Swaps at a nanobody's interface with a DUF1684 protein

The starting design is a 118-residue nanobody (VHH) modelled against a DUF1684 domain-containing protein from Cytophagales. Every structure and binding effect described here is computed, not measured.

Target sequence: MSYFPADLAYRVDARLEPFADKTQKMVVQLSDGSEEVYEKYAHAVFSLGGDIHRLLIVKQKENFSILFKDATSGHETYGGGRYIDLEPANMTGNQVIIDFNAAYNPYCAYNPNYACPLPPAENTLSIPVKAGERYVEH

Starting design: QVQLVESGGGLVRPGGSLRLSCAASGSTFFIYIMGWYRQAPGKQRELVARINSGGLTEYADSVKGRFTISRDNAKNAVYLQMNSLKPEDTAVYYCNAKEGQPFSPDYWGQGTQVTVSS

Numbering runs sequentially along each chain and follows no antibody scheme. The binder's CDR3 loop lies across the target: F103 rests among target Y38, V58, K59, Q60, N63, F64 and S65, P102 meets target Y83 and P117, and K98 forms a salt bridge with target D85. In CDR1, F30 and I31 lean on target Y107 and Y114, while CDR2 reaches target Y3, Y110 and E133.

1. The first variant swaps Q to F at position 101 and D to G at position 106, both in CDR3. Binder Q101 hydrogen-bonds through its backbone to target Y104; binder D106 has no lasting contact. Carrying both swaps, the modelled complex appears more stable than the start, and this becomes the working design. F101 keeps the backbone bond and lies against target Y107, Y114 and C116, though neither swap can be credited alone.

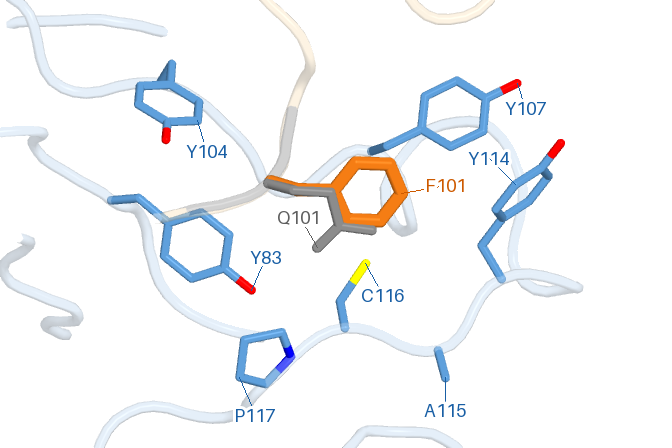
Q to F at position 101, with the old side chain gray, the new one orange, and target residues including Y107, Y114 and C116 blue. Each close-up shows one of several predicted models, with close polar atoms joined by dashes; the description keeps to bonds found in a majority of the models.

2. Next comes G to R at position 100, where the CDR3 glycine makes a backbone-to-backbone hydrogen bond with target Y107. The prediction flags a possible affinity gain, and the swap is kept. The binder shifts, and R100 retains that bond while lying along target M1, Y104, P106, Y107 and Y110. It also bonds to the backbone of target N105 and forms a salt bridge with target E133. Arginine probably suits this site because its long stem passes aromatic rings to deliver a positive charge to an acid.

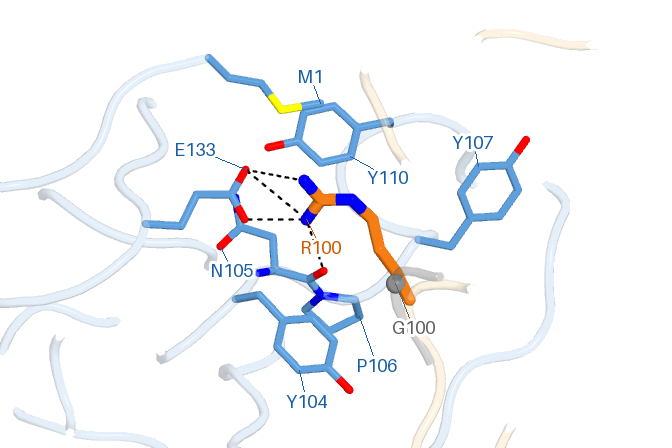
G to R at position 100, with target Y104, N105, Y107, Y110 and E133.

3. This variant swaps R to Y at position 100, where arginine touches the target's tyrosines, N105 and E133. What the swap does to predicted binding is weaken it greatly, so the working design stands. No reliable placement emerges. A rigid, neutral ring presumably cannot reproduce arginine's flexible reach and charge pairing.

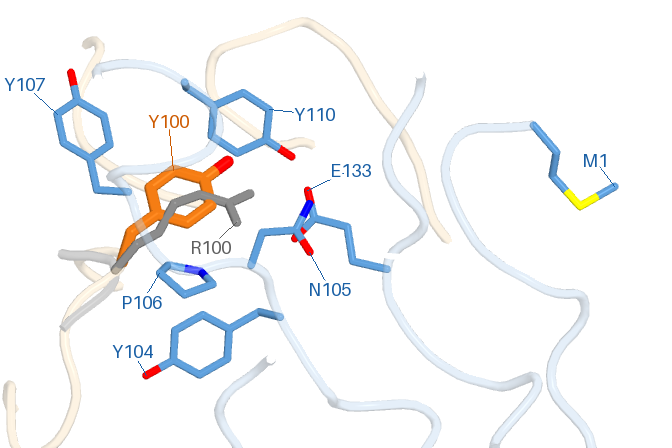
R to Y at position 100, with target Y104, Y107, Y110 and E133.

4. Three swaps arrive together: S to H at position 53, R to S at position 100, and F to Y at position 103. In CDR2, S53 touches target M1 and bonds to target Y3; in CDR3, R100 pairs with target E133 and F103 sits by target Y38 and V58. Taken together, they are predicted to hurt binding badly, and none is kept. The model cannot settle on an arrangement, and the damage cannot be assigned to one swap.

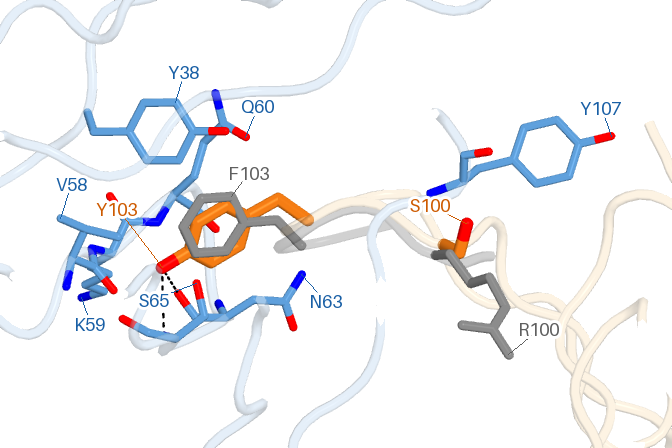
F to Y at position 103 and R to S at position 100, with target Y38, V58, S65 and Y107.

5. Here the swap is R to L at position 100, replacing the side chain that runs past the target's tyrosines to E133. The predicted result is a regression from the working design, which keeps arginine. L100 still touches target Y104, Y107 and Y110 and holds the backbone bond to Y107, but the salt bridge and the bond to target N105 are gone. Hydrophobic contact seems to do only part of arginine's job.

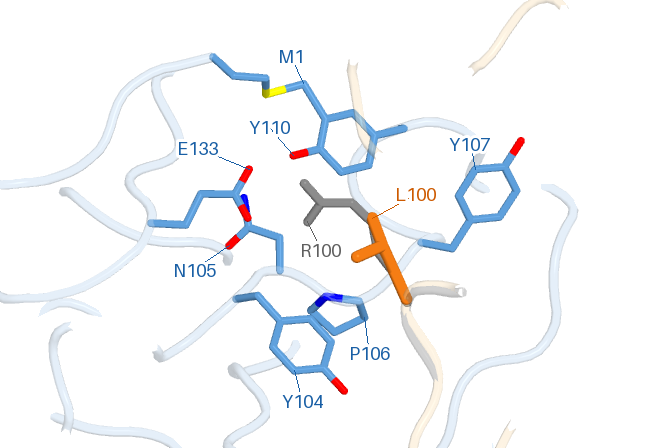
R to L at position 100, with target Y104, N105, Y107, Y110 and E133.

6. In CDR2, S to R at position 53 replaces the serine that meets target M1 and Y3. With this swap, the computed complex appears far less stable than the working design, and serine stays. R53 leaves both partners for target Y110, and binder F30 loses target M1. A long, charged side chain probably fits poorly beside the target's N-terminus.

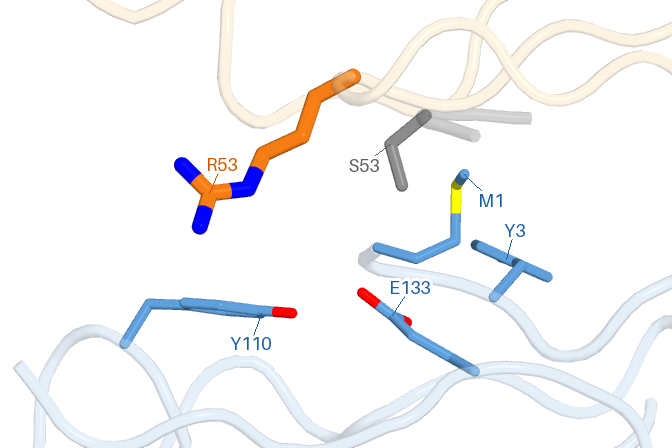
S to R at position 53, with target M1, Y3, Y110 and E133.

7. Swapping F to G at position 101 removes the ring lying against target Y107, Y114 and C116. The prediction suggests little or no change in affinity, and the working design keeps phenylalanine. G101 makes a backbone hydrogen bond to target Y104, while binder R100 loses its contact with target P106 and its backbone bond to target Y107. The ring apparently contributes less than its contacts suggest.

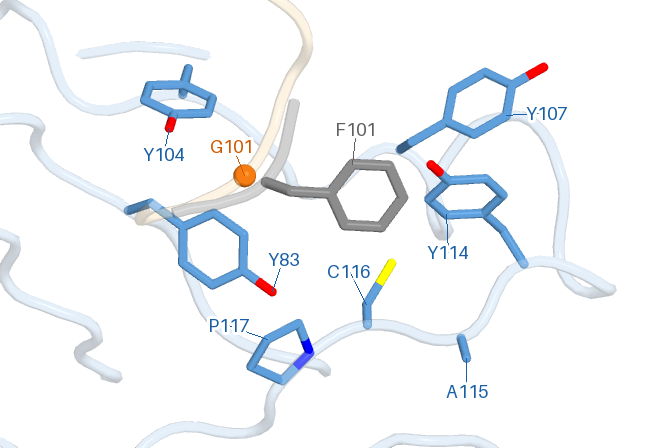
F to G at position 101, with target Y104, Y107, Y114 and C116.

8. This variant combines F to R at position 30, in CDR1, with S to R at position 53. Both old residues touch target M1, and the serine also bonds to target Y3. What the pair does to modelled binding is weaken it sharply, so it is dropped. There is no trustworthy structure to inspect. Because the swap at 53 is very costly alone, this says little about position 30.

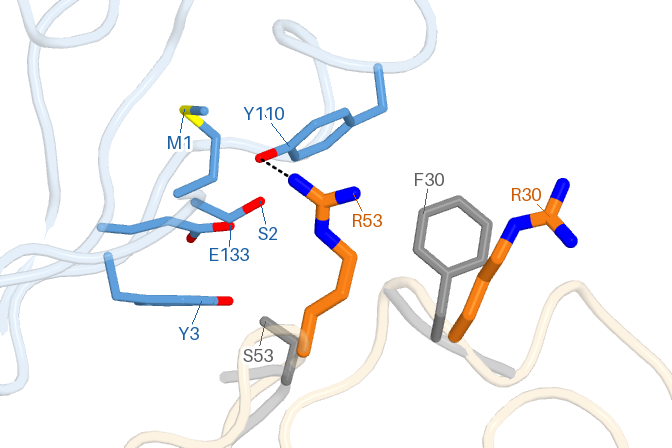
S to R at position 53 and F to R at position 30, with target M1, Y3 and Y110.

9. In CDR3, P to G at position 102 replaces a proline nestled against target L67, Y83 and P117. This one is expected to hurt binding severely, and proline stays. The binder finds no dependable position. Glycine removes a nonpolar ring and frees the backbone, and either change could explain the loss.

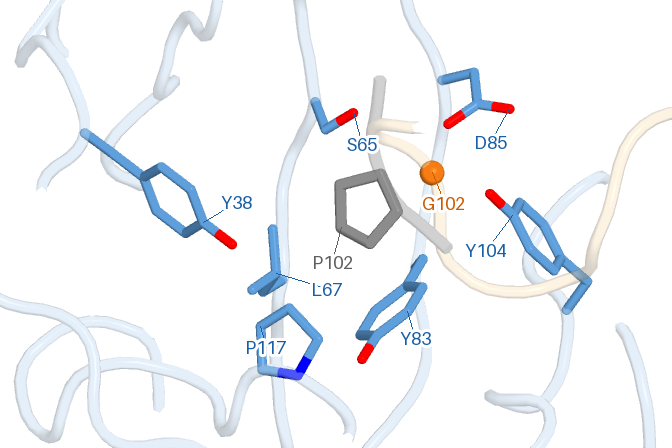
P to G at position 102, with target L67, Y83 and P117.

10. Next is F to P at position 101, again replacing the ring beside target Y107, Y114 and C116. The computed verdict is a large regression, leaving the working design unchanged. No clear binding geometry results. Since glycine is tolerated here, the likely problem is the backbone: proline restricts its shape and lacks the amide hydrogen that may serve the bond to target Y104.

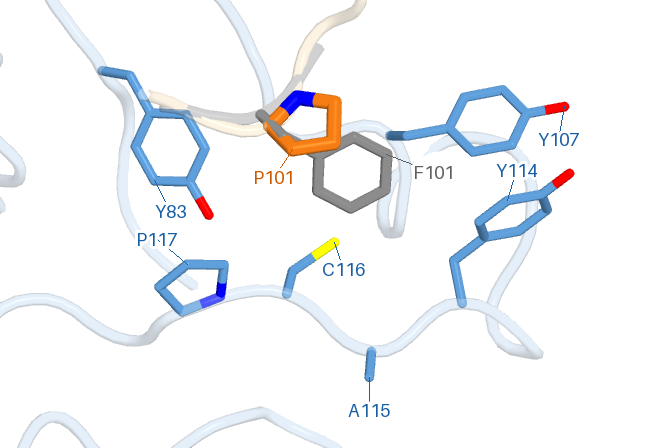
F to P at position 101, with target Y107, Y114, C116 and P117.

11. In CDR1, F to Y at position 29 adds a hydroxyl to a residue with no persistent target contact. Carrying it, the modelled complex appears more stable, and the swap joins the working design. Y29 has no persistent contact either. Nearby, binder Y32 gains a hydrogen bond to target D85 and contact with target Y104, and binder F30 trades target M1 for Y107. Binder I31 and I33 lose target Y107 and Y104, respectively. The loop may be resettling, but direct contacts do not explain the gain.

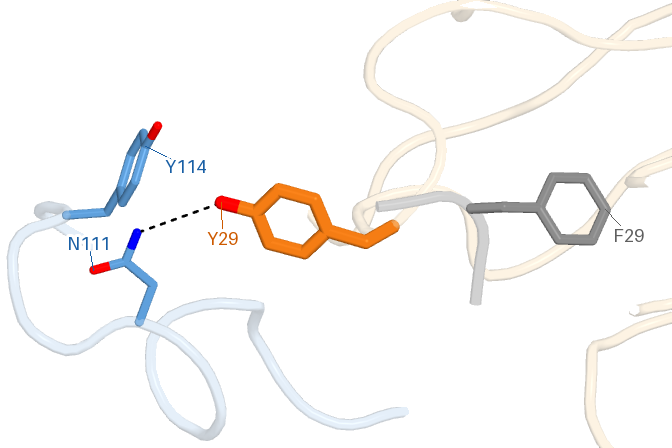
F to Y at position 29, with target N111 and Y114.

12. This variant swaps F to W at position 30, L to F at position 56, and R to L at position 100. Binder F30 touches target Y107, L56 in CDR2 touches target N101 and A102, and R100 pairs with target E133. The prediction flags a possible large affinity loss, and all are discarded. The binder's placement is uncertain. Leucine at 100 is unfavorable in an earlier variant, and the bulkier rings may add to that cost.

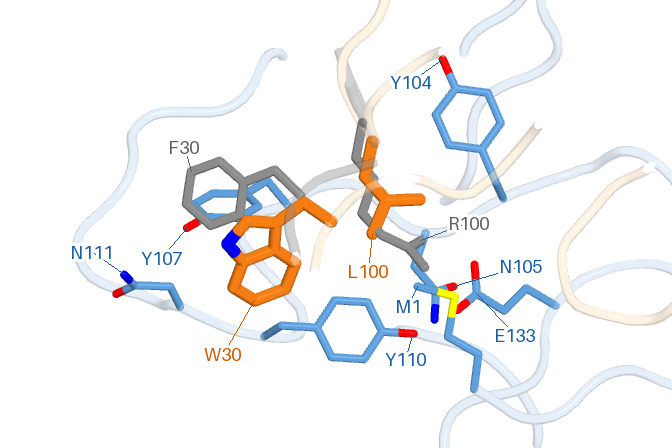
R to L at position 100 and F to W at position 30, with target Y104, Y107, Y110 and E133.

13. The swap Y to F at position 32 alters the CDR1 tyrosine that bonds to target D85 and rests on target Y104. Its effect on predicted binding is to weaken it, so tyrosine stays. F32 touches target Y3 and Y104 but cannot bond to D85, and binder E58 loses its bond to target N90. The hydroxyl probably matters as a donor to the target's carboxylate.

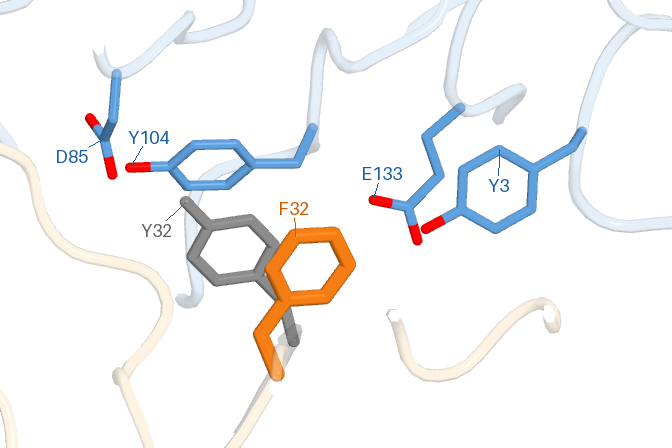
Y to F at position 32, with target Y3, D85 and Y104.

14. Here the swaps are S to G at position 53, F to Y at position 101, and F to L at position 103. At this stage, binder S53 bonds to target Y3, F101 makes its backbone bond to target Y104, and F103 occupies the pocket by target Y38 and V58. Together they are predicted to help binding, and this becomes the working design. G53 only grazes target M1 and Y3. Y101 keeps the backbone bond, hydrogen-bonds to target E36 and touches target Y107 and P117. L103 keeps the pocket contacts and adds a backbone bond to target S65. Either new bond could contribute, but no swap is isolated.

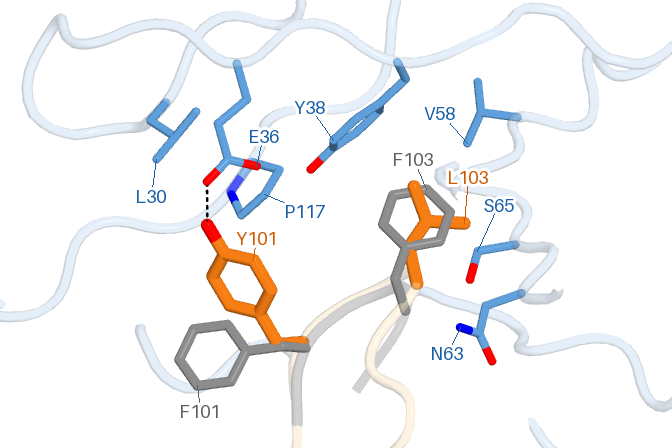
F to L at position 103 and F to Y at position 101, with target E36, Y38, V58 and S65.

15. This variant swaps E to H at position 58, R to Y at position 100, and P to I at position 102. In CDR2, E58 bonds to target N90; in CDR3, R100 pairs with target E133 and P102 meets target L67, Y83 and P117. The predicted result is a steep regression, and nothing is carried forward. The binder shifts, with H58 on target Y3 and A102, Y100 on target Y107 and Y114, and I102 adding target Y38 and S65 to proline's partners. Links to target E133 and N90 vanish, as do the bonds from binder Y32 to target D85 and binder Y37 to target E87. The new packing seemingly cannot repay those polar losses.

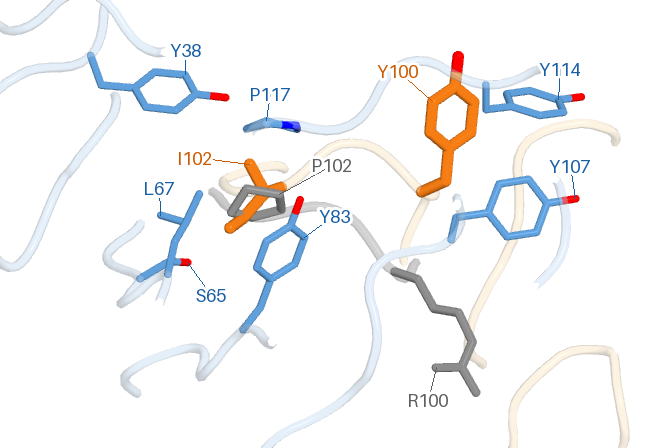
P to I at position 102 and R to Y at position 100, with target L67, Y83, Y107 and Y114.

16. The swap L to Y at position 103 replaces the leucine seated among target Y38, V58, S65 and their neighbours. Carrying it, the modelled complex appears less stable than the working design, so leucine stays. Y103 touches only target Q60 and N63, and the binder's hydrogen bonds from Y37 to target E87 and from E58 to target N90 disappear. Since phenylalanine can occupy this pocket, tyrosine's hydroxyl probably makes it too long or too polar.

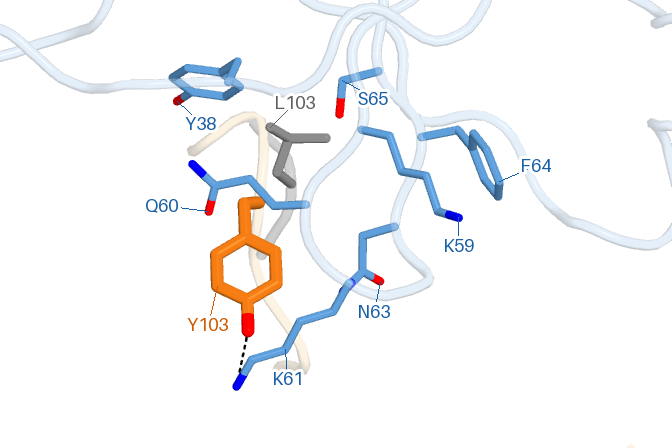
L to Y at position 103, with target Y38, Q60, N63 and S65.

17. This variant pairs I to L at position 31 with L to F at position 103. Binder I31 now has no stable contact, while L103 fills its pocket and bonds to target S65. The prediction flags a possible large loss of affinity, and the working design stands. L31 reaches target M1, Y107 and Y110; F103 keeps the pocket contacts without the backbone bond. Binder I33 and K98 regain target Y104 and D85, but binder Y32 loses both, and F30 loses target Y107. Earlier working designs accommodate F103, so a disturbed CDR1 is plausible, though unproven.

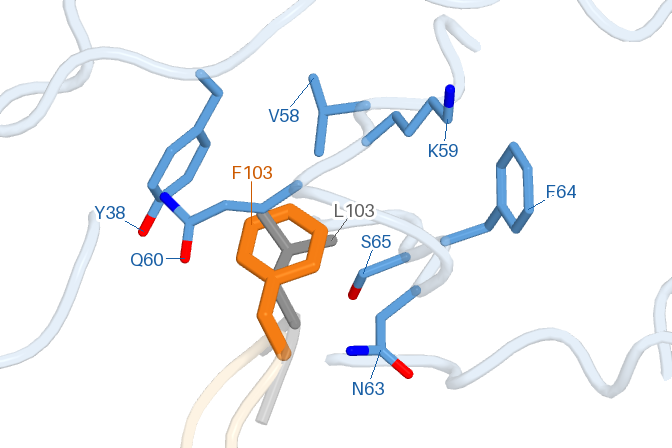
L to F at position 103, with target Y38, V58, Q60 and S65.

The best design overall is variant 14, predicted to bind far better than the start, with a confidently modelled interface. Its net swaps are F to Y at position 29, S to G at 53, G to R at 100, Q to Y at 101, F to L at 103 and D to G at 106.

Final design: QVQLVESGGGLVRPGGSLRLSCAASGSTYFIYIMGWYRQAPGKQRELVARINGGGLTEYADSVKGRFTISRDNAKNAVYLQMNSLKPEDTAVYYCNAKERYPLSPGYWGQGTQVTVSS

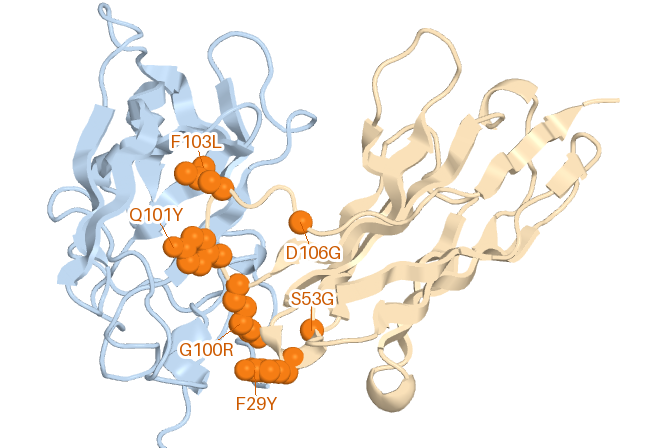
The whole final complex, with the target pale blue, the binder pale orange, and side chains that differ from the start as orange spheres.

The predictions favor a binder anchored by CDR3. Position 100 wants arginine, reaching past the target's tyrosines to E133. Position 102 suits proline against target L67, Y83 and P117, and position 103 suits a nonpolar side chain by target Y38 and V58, leucine in the best design. Position 101 is more permissive, provided its backbone can bond to target Y104; tyrosine there also reaches target E36.

Around that core, the predictions favor tyrosine at binder position 32 for its bond to target D85, tyrosine at 29 for apparently indirect reasons, and a small residue at 53. The final model also has binder Y37, R50 and K98 making polar contacts with target E87, though none is tested by a swap. The changes to avoid in the binder are losing arginine at 100 or the hydroxyl at 32, and introducing arginine at 53, proline at 101, glycine at 102 or tyrosine at 103.